User: The target is a DUF2231 domain-containing protein from Nitrospinota bacterium.

Target sequence: MTKNPWFVHTHHISSHFTNALMPVGFFLLCAYFVTGTPSFEPASFYCFIFGMLGGPFAFFSGFADWRTRFQGRSTQIFNHKRIFGVLFMVTSFGIVAWRAMNGEVAAPESDYRYYYLALVAANSGFVTYLGYLGGKFI

Starting minibinder: HIRRRILKRVRQIKRFVRVVIPWFRVNIIQLRILIRLVERARDRNPGDPEEQADHDEDLDLLRFMLRFFKDGLEDAEGLEDALDDLEDELQ

Predicted complex (target, then binder):
Amino acid sequence: MTKNPWFVHTHHISSHFTNALMPVGFFLLCAYFVTGTPSFEPASFYCFIFGMLGGPFAFFSGFADWRTRFQGRSTQIFNHKRIFGVLFMVTSFGIVAWRAMNGEVAAPESDYRYYYLALVAANSGFVTYLGYLGGKFI
Amino acid sequence: HIRRRILKRVRQIKRFVRVVIPWFRVNIIQLRILIRLVERARDRNPGDPEEQADHDEDLDLLRFMLRFFKDGLEDAEGLEDALDDLEDELQ
Repeated sequence: MTKNPWFVHTHHISSHFTNALMPVGFFLLCAYFVTGTPSFEPASFYCFIFGMLGGPFAFFSGFADWRTRFQGRSTQIFNHKRIFGVLFMVTSFGIVAWRAMNGEVAAPESDYRYYYLALVAANSGFVTYLGYLGGKFI
Repeated sequence: HIRRRILKRVRQIKRFVRVVIPWFRVNIIQLRILIRLVERARDRNPGDPEEQADHDEDLDLLRFMLRFFKDGLEDAEGLEDALDDLEDELQ
């Protein structure tokens, strides 16, 4: 029962795209913390927006691939992918919502800038682990 | 021969569209919630014109994205219906 390879490639490509945007946003935010360069902070915010919008596609296409290629059989790897996929989507929304409501959350004057950075770091950890789990199926 | 090959492609495209539809629906929900949150934040800080301008800029972006996904969802649902009809013709 061989499934269409484009569907597998599409999920794989979209996972790489999402995997790149959040860590790039994280590194831009770190660069903002270190250098104070004003353009790095809004660049990180746009990375987070597109990463947030891309997450549901990677999740739903991976779920469809799981049903078609593995016939819905649950393993610990797929359970971890679902759990961390949800964690990634929830934290991505939280990051974007927090920054959109409070545009100065990362500013040097903010009492919350290190909490915001920690959330972004955790979110990047979730997406990196999802990429690691995806690599085991290649 | 050719009918079966076309049917196979129609089913492939339909499966893809069925992933796109819930993707766009979740994004629409997320964007609607974000727009409401930003509107509330803007309204709570009326005395800072620079902050209000920043919120208004963010709202313009979020509203553009919301329209994009709403129009895209309508198109995706129409495409799914067209593919359903074509699949029924070919079966």

Expert: All structures and binding outcomes here are computed predictions, and none is an experimental measurement.

User: What does the first trial, with P22D, N27V and F69I in the binder, do?

Expert: The modelled interface deteriorates sharply. In the starting design, P22 in the first helix rests on the target's F60. N27, further along, packs on the target's L53 and hydrogen-bonds to its backbone, while F69 in the second helix also lies against L53. The variant has no reliable placement on the target. A charge beside an aromatic ring, a lost hydrogen bond or a smaller side chain at 69 could each contribute.

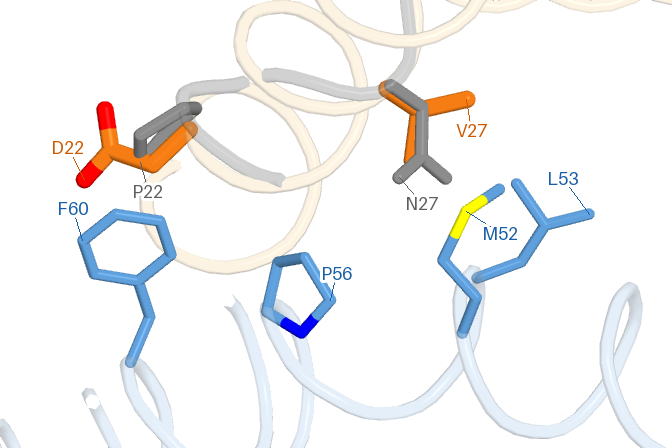
N27V and P22D near M52, L53, P56 and F60, with old side chains gray, new ones orange and target residues blue. Dashes in these pictures mark polar contacts in a single prediction; the text follows the consensus of the predictions, so the two can differ.

User: What about N27R alone, again from the starting design?

Expert: It brings a large predicted loss, with no dependable binding arrangement. Arginine can donate hydrogen bonds, but it is long and charged. It probably cannot reach the target's L53 backbone as the compact, neutral asparagine does, and the nonpolar surroundings offer its charge little.

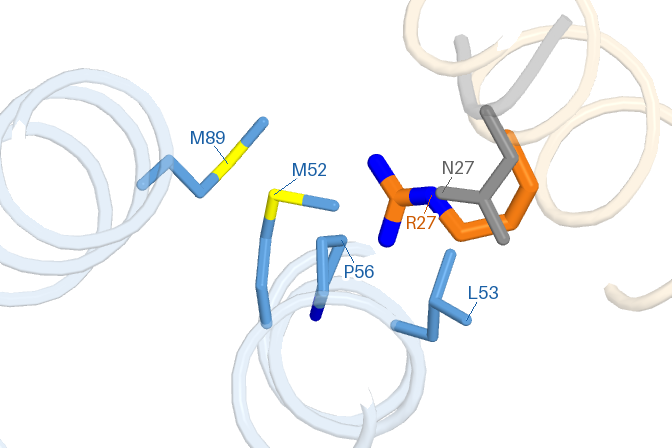
N27R with the target's M52, L53, P56 and M89.

User: How do Q12N, V19A and E57Q fare?

Expert: The modelled interface deteriorates. V19, in the first helix, packs against the target's F57, F60 and S61, whereas alanine only grazes F60. Binder positions 12 and 57 previously had no stable contact; now N12 meets the target's N4 and Q57 brushes its Y46. The lost valine packing is a plausible cause, though it is not isolated.

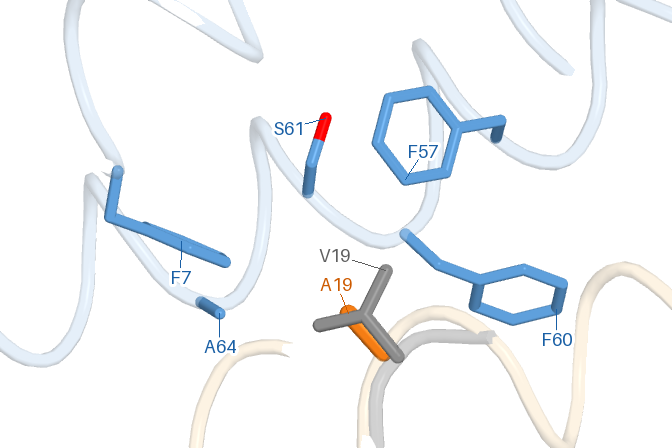
V19A with the target's F7, F57, F60, S61 and A64.

User: And I33D, A41P and D58A?

Expert: The predicted loss is large, and the binder's position becomes uncertain. In the first helix, I33 packs on the target's F93 and A41 on its M101. D58, in the second, only skims the target's F45, R99 and A100. Aspartate is a poor partner for a phenyl ring and proline can disrupt a helix, but the effects cannot be separated.

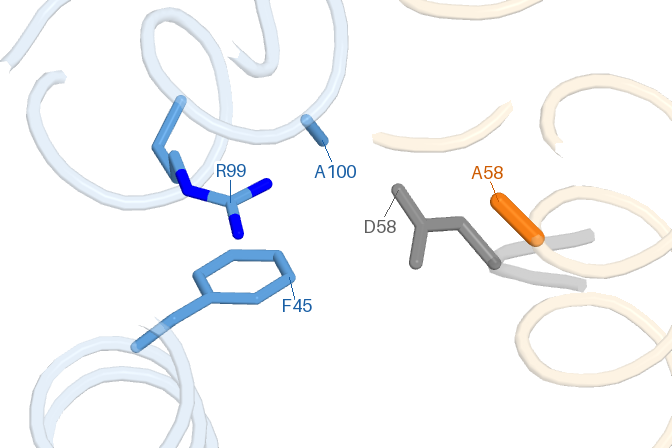
D58A, overlaid on the earlier design's pose, with the target's F45, R99 and A100.

User: What happens with W23Q, Q30I and A41D?

Expert: The modelled interface deteriorates severely, leaving no trustworthy placement. W23, in the first helix, lays its ring against the target's P56 and F57 and hydrogen-bonds to the L53 backbone. Glutamine cannot supply that broad surface. The variant also replaces Q30, which packs on the target's M52 and F93, and puts a charge where A41 meets M101, so the cause may be shared.

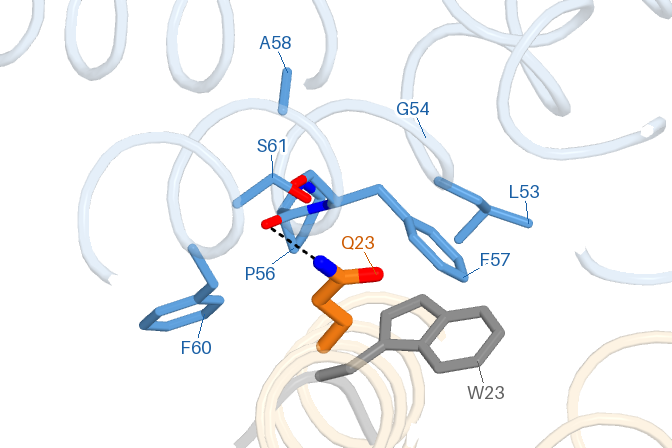
W23Q with the target's L53, G54, P56, F57, F60 and S61.

User: What comes of Q12Y, R15Q and M65V?

Expert: The prediction is essentially unchanged, so the starting design remains the best design so far. Y12 and Q15, at first-helix positions that lacked stable contacts, both pack on the target's W6. In the second helix, M65 covered the target's I49, F50 and L53, while the shorter valine just brushes L53. These changes may offset each other, or each may matter little.

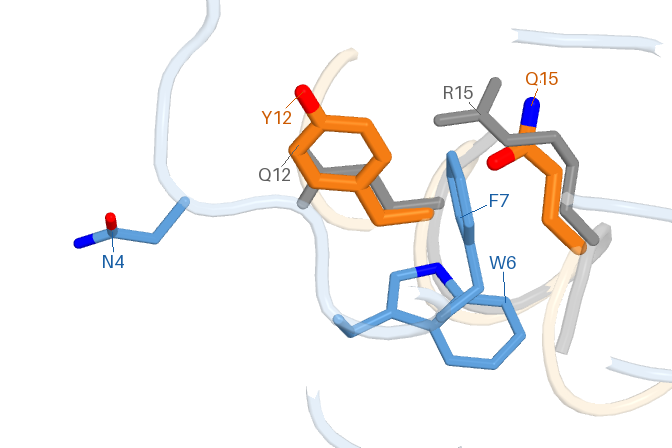
Q12Y and R15Q with the target's N4, W6 and F7.

User: How about W23V, Q30I and D58F?

Expert: They give a large predicted loss, and no convincing complex forms. Valine has neither tryptophan's reach across the target's P56 and F57 nor a side-chain donor for the L53 backbone. That is a likely explanation, but Q30I also appeared with W23Q and could contribute to both losses. The effect of D58F cannot be read here.

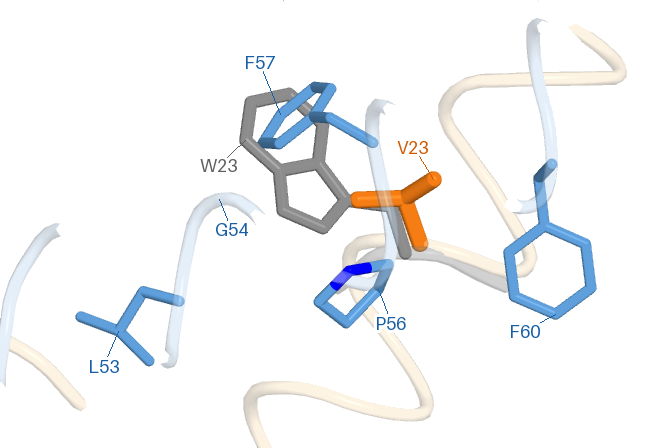
W23V with the target's L53, G54, P56, F57 and F60.

User: What do Q12I, R15Q and F16R do?

Expert: The modelled interface holds roughly level, and the mutations are not kept. F16, in the first helix, packed on the target's F57; arginine lies against its W6 instead. Q15 lightly touches the target's F7 and T68, and I12 finds no lasting partner. This stretch of the binder seems tolerant, perhaps because one contact can replace another.

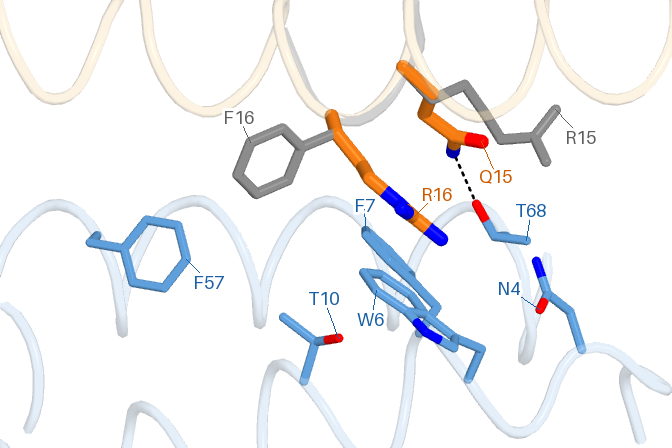
F16R and R15Q with the target's N4, W6, F7, T10, F57 and T68.

User: And N27V by itself?

Expert: The modelled interface deteriorates sharply, with no reliable placement. Valine is close to asparagine in size and might seem suited to the target's L53, but its side chain cannot hydrogen-bond to the backbone there. This mutation alone is enough to produce a loss like that of the first trial, though that does not show P22D or F69I to be harmless.

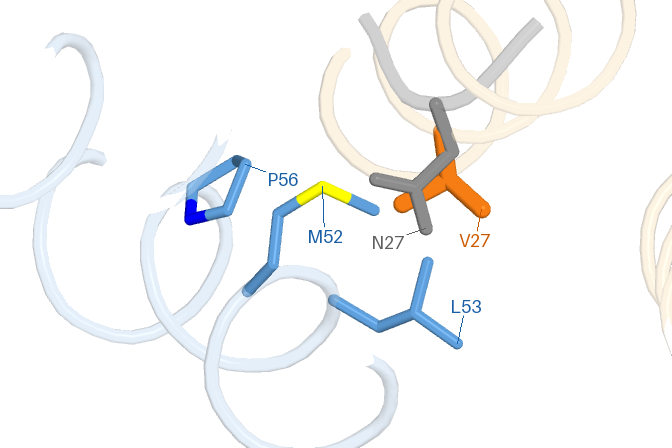
N27V with the target's M52, L53 and P56.

User: What is the result of Q12K, V19A and M65F?

Expert: It is a predicted loss. A19 again gives up the target's F57 and S61 and only grazes F60. F65 keeps the target's F50 and L53 but loses I49, and K12 brushes its N4. Both variants carrying V19A fall back, which suggests that valine's branched side chain usefully fills the space by those aromatic rings.

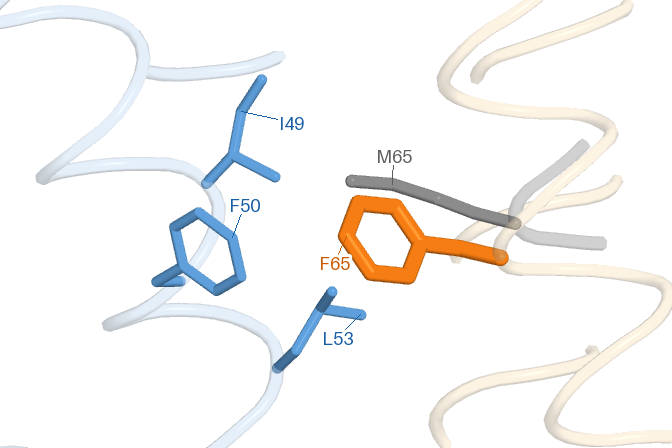
M65F with the target's I49, F50 and L53.

User: What does W23M do alone?

Expert: A large predicted loss follows, and the binder has no well-defined position. Methionine is hydrophobic, but it lacks the flat ring that covers the target's P56 and F57 and the ring NH that bonds to the L53 backbone. Hydrophobicity alone appears insufficient here.

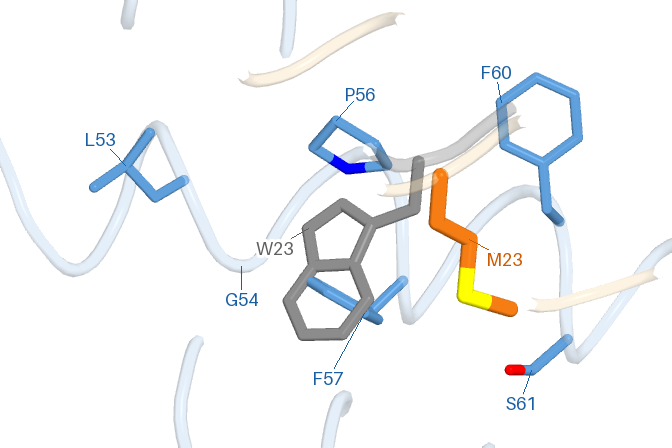
W23M with the target's L53, G54, P56, F57, F60 and S61.

User: And N27F?

Expert: The modelled interface deteriorates greatly, again without a credible arrangement. Phenylalanine offers more nonpolar surface to the target's L53, but it forfeits the hydrogen bond and may crowd the site. Together with arginine and valine, it suggests that this position needs both a compact shape and a well-placed donor.

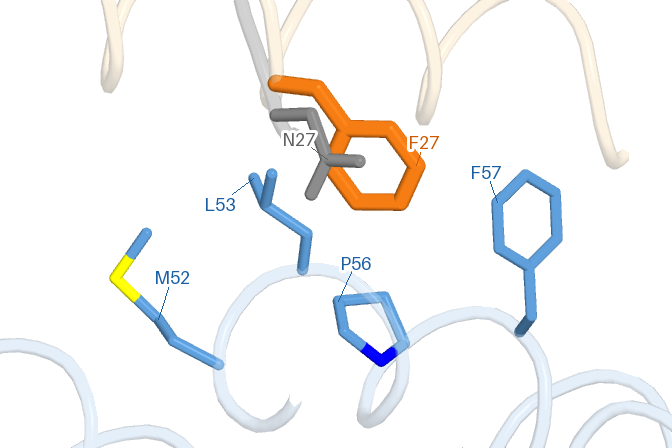
N27F with the target's M52, L53, P56 and F57.

User: How do V19R, N27S and V38A turn out?

Expert: They produce a large predicted loss and leave the placement unresolved. Arginine brings bulk and charge to V19's site beside the target's F57 and F60. Serine may be too short to reproduce N27's hydrogen bond, and alanine trims the first-helix side chain that packs on the target's A100. Any of these could be responsible.

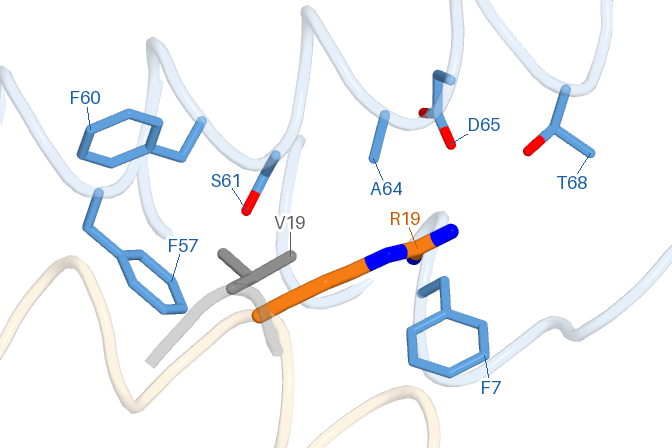
V19R with the target's F7, F57, F60, S61, A64 and D65.

User: What about P22A?

Expert: There is no appreciable predicted change, and P22 stays. Alanine packs on the target's F60 as proline does, so a small nonpolar side chain seems sufficient and the proline ring dispensable.

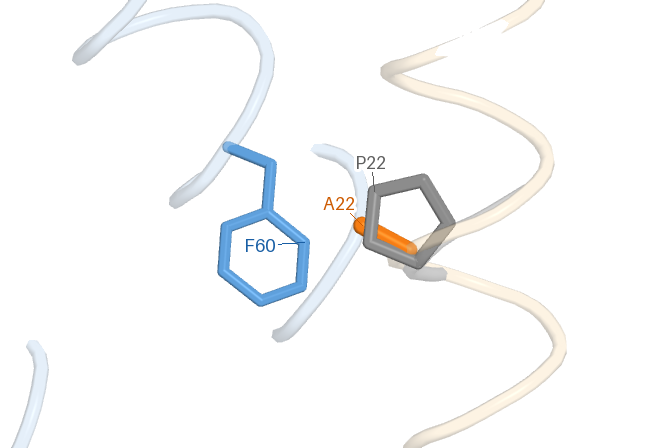
P22A with the target's F60.

User: What does D58L do?

Expert: The modelled interface improves, making this the best design so far. Aspartate only skimmed the target's F45, R99 and A100, whereas leucine packs against F45 and A100. The closer packing probably explains the gain: a short carboxylate prefers water and offers little to these nonpolar residues, even with the positive R99 nearby.

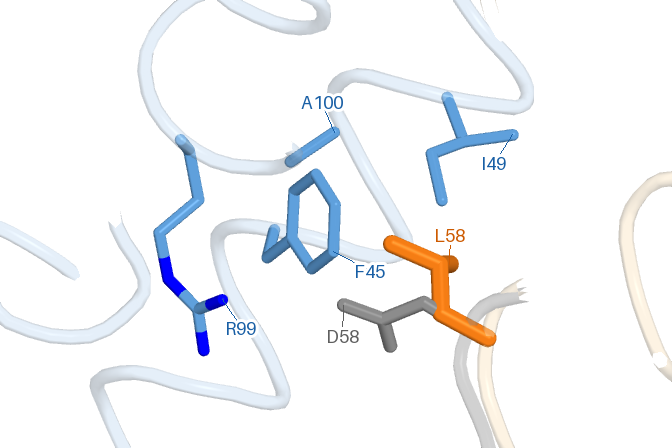
D58L with the target's F45, I49, R99 and A100.

User: On that design, what happens with H55Y, L58R and L62F?

Expert: They bring a further predicted gain, and all are carried forward in the best design so far. Each sits in the second helix. H55 hydrogen-bonded to the target's backbone at A100 and M101; tyrosine keeps the M101 bond and also packs on that residue. R58 preserves leucine's packing on the target's F45 and A100, presumably through its long carbon chain, and bonds to the A100 backbone, although it approaches the like-charged R99. F62 reaches the target's I49 and A100, where L62 had no stable contact. The improvement cannot be credited to any one mutation.

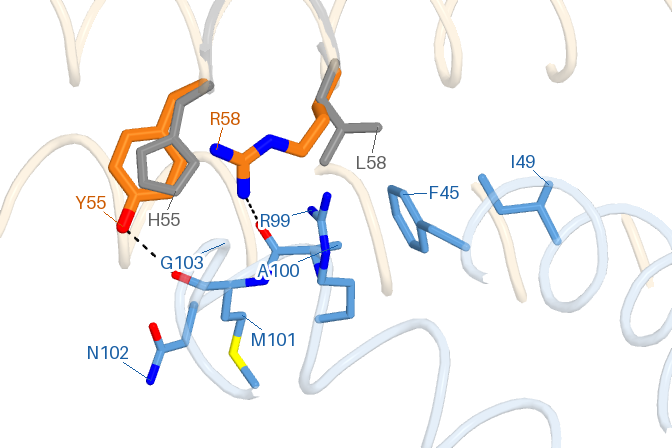
L58R and H55Y with the target's F45, I49, R99, A100 and M101.

User: What does adding R15E do?

Expert: The modelled interface stays about level, so the mutation is not retained. R15 only brushed the target's F7. Glutamate packs on its W6 and F7 and hydrogen-bonds to W6, and the binder's V19 also gains contact with W6. These added contacts do not explain the flat result.

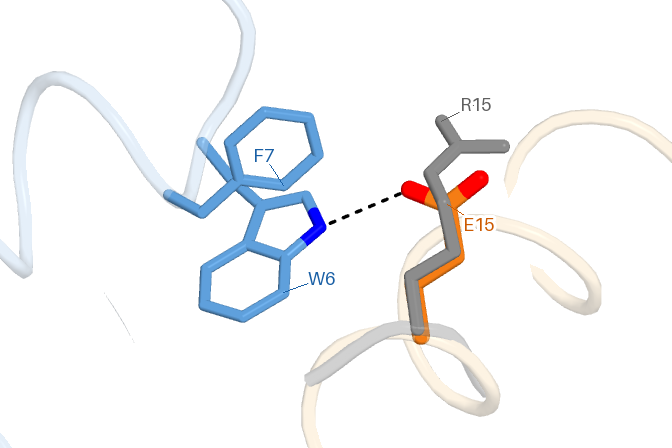
R15E with the target's W6 and F7.

User: And W23M on the best design so far?

Expert: It gives a predicted loss, and W23 stays. This time the binder remains in place, with methionine packing on the target's P56, F57 and F60, but the hydrogen bond to the L53 backbone is gone. The second-helix mutations may help hold the complex together, yet tryptophan is still preferred.

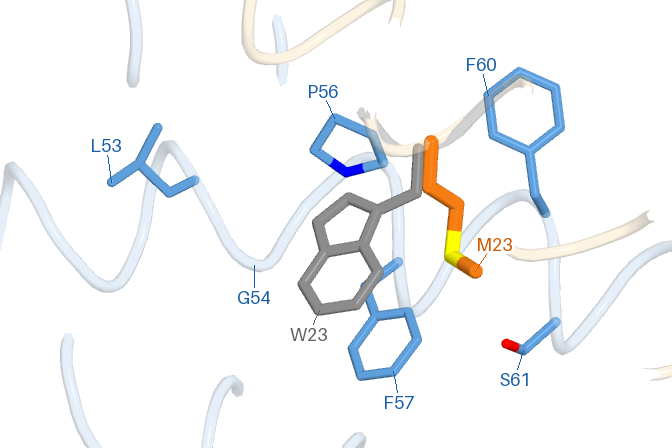
W23M with the target's L53, G54, P56, F57, F60 and S61.

User: Which design is best overall?

Expert: It is the starting design with H55Y, D58R and L62F, a large predicted gain over the start, with a confidently modelled interface.

Final sequence: HIRRRILKRVRQIKRFVRVVIPWFRVNIIQLRILIRLVERARDRNPGDPEEQADYDERLDLFRFMLRFFKDGLEDAEGLEDALDDLEDELQ

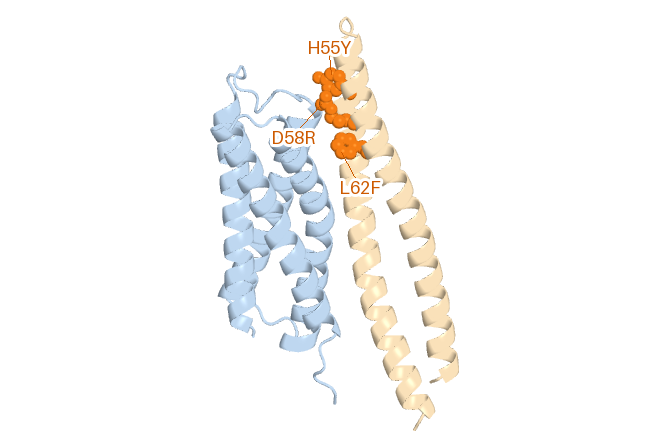
The whole final complex, with the target pale blue, the binder pale orange and the side chains that differ from the start as orange spheres.

User: What does this target want from a binder?

Expert: The predictions favor broad nonpolar packing combined with hydrogen bonds to the target's backbone. The clearest requirements are the binder's W23 and N27, which both bond to the target's L53, with the tryptophan also covering P56 and F57. Every variant replacing either one is a predicted loss.

Around them, the models favor a branched nonpolar residue like V19 against the target's F57 and F60, and a small one at 22. The binder's Q30, L31, I33, L34, L37, V38 and A41 continue the packing over the target's M52, L53, F93, V96, A97, A100 and M101, though none was tested alone.

In the second helix, the predictions favor a side chain at 58 that packs on the target's F45 and A100, best seen as arginine together with aromatic Y55 and F62. The binder's L61, M65 and F69 complete that face against the target's Y46, I49, F50 and L53.

The models argue against aspartate at 58 and, less certainly, against shrinking V19 or putting charge or proline into the nonpolar stretch from 33 to 41. Extra contacts from binder positions 12, 15 and 16 to the target's W6 and F7 bring no predicted gain in these trials.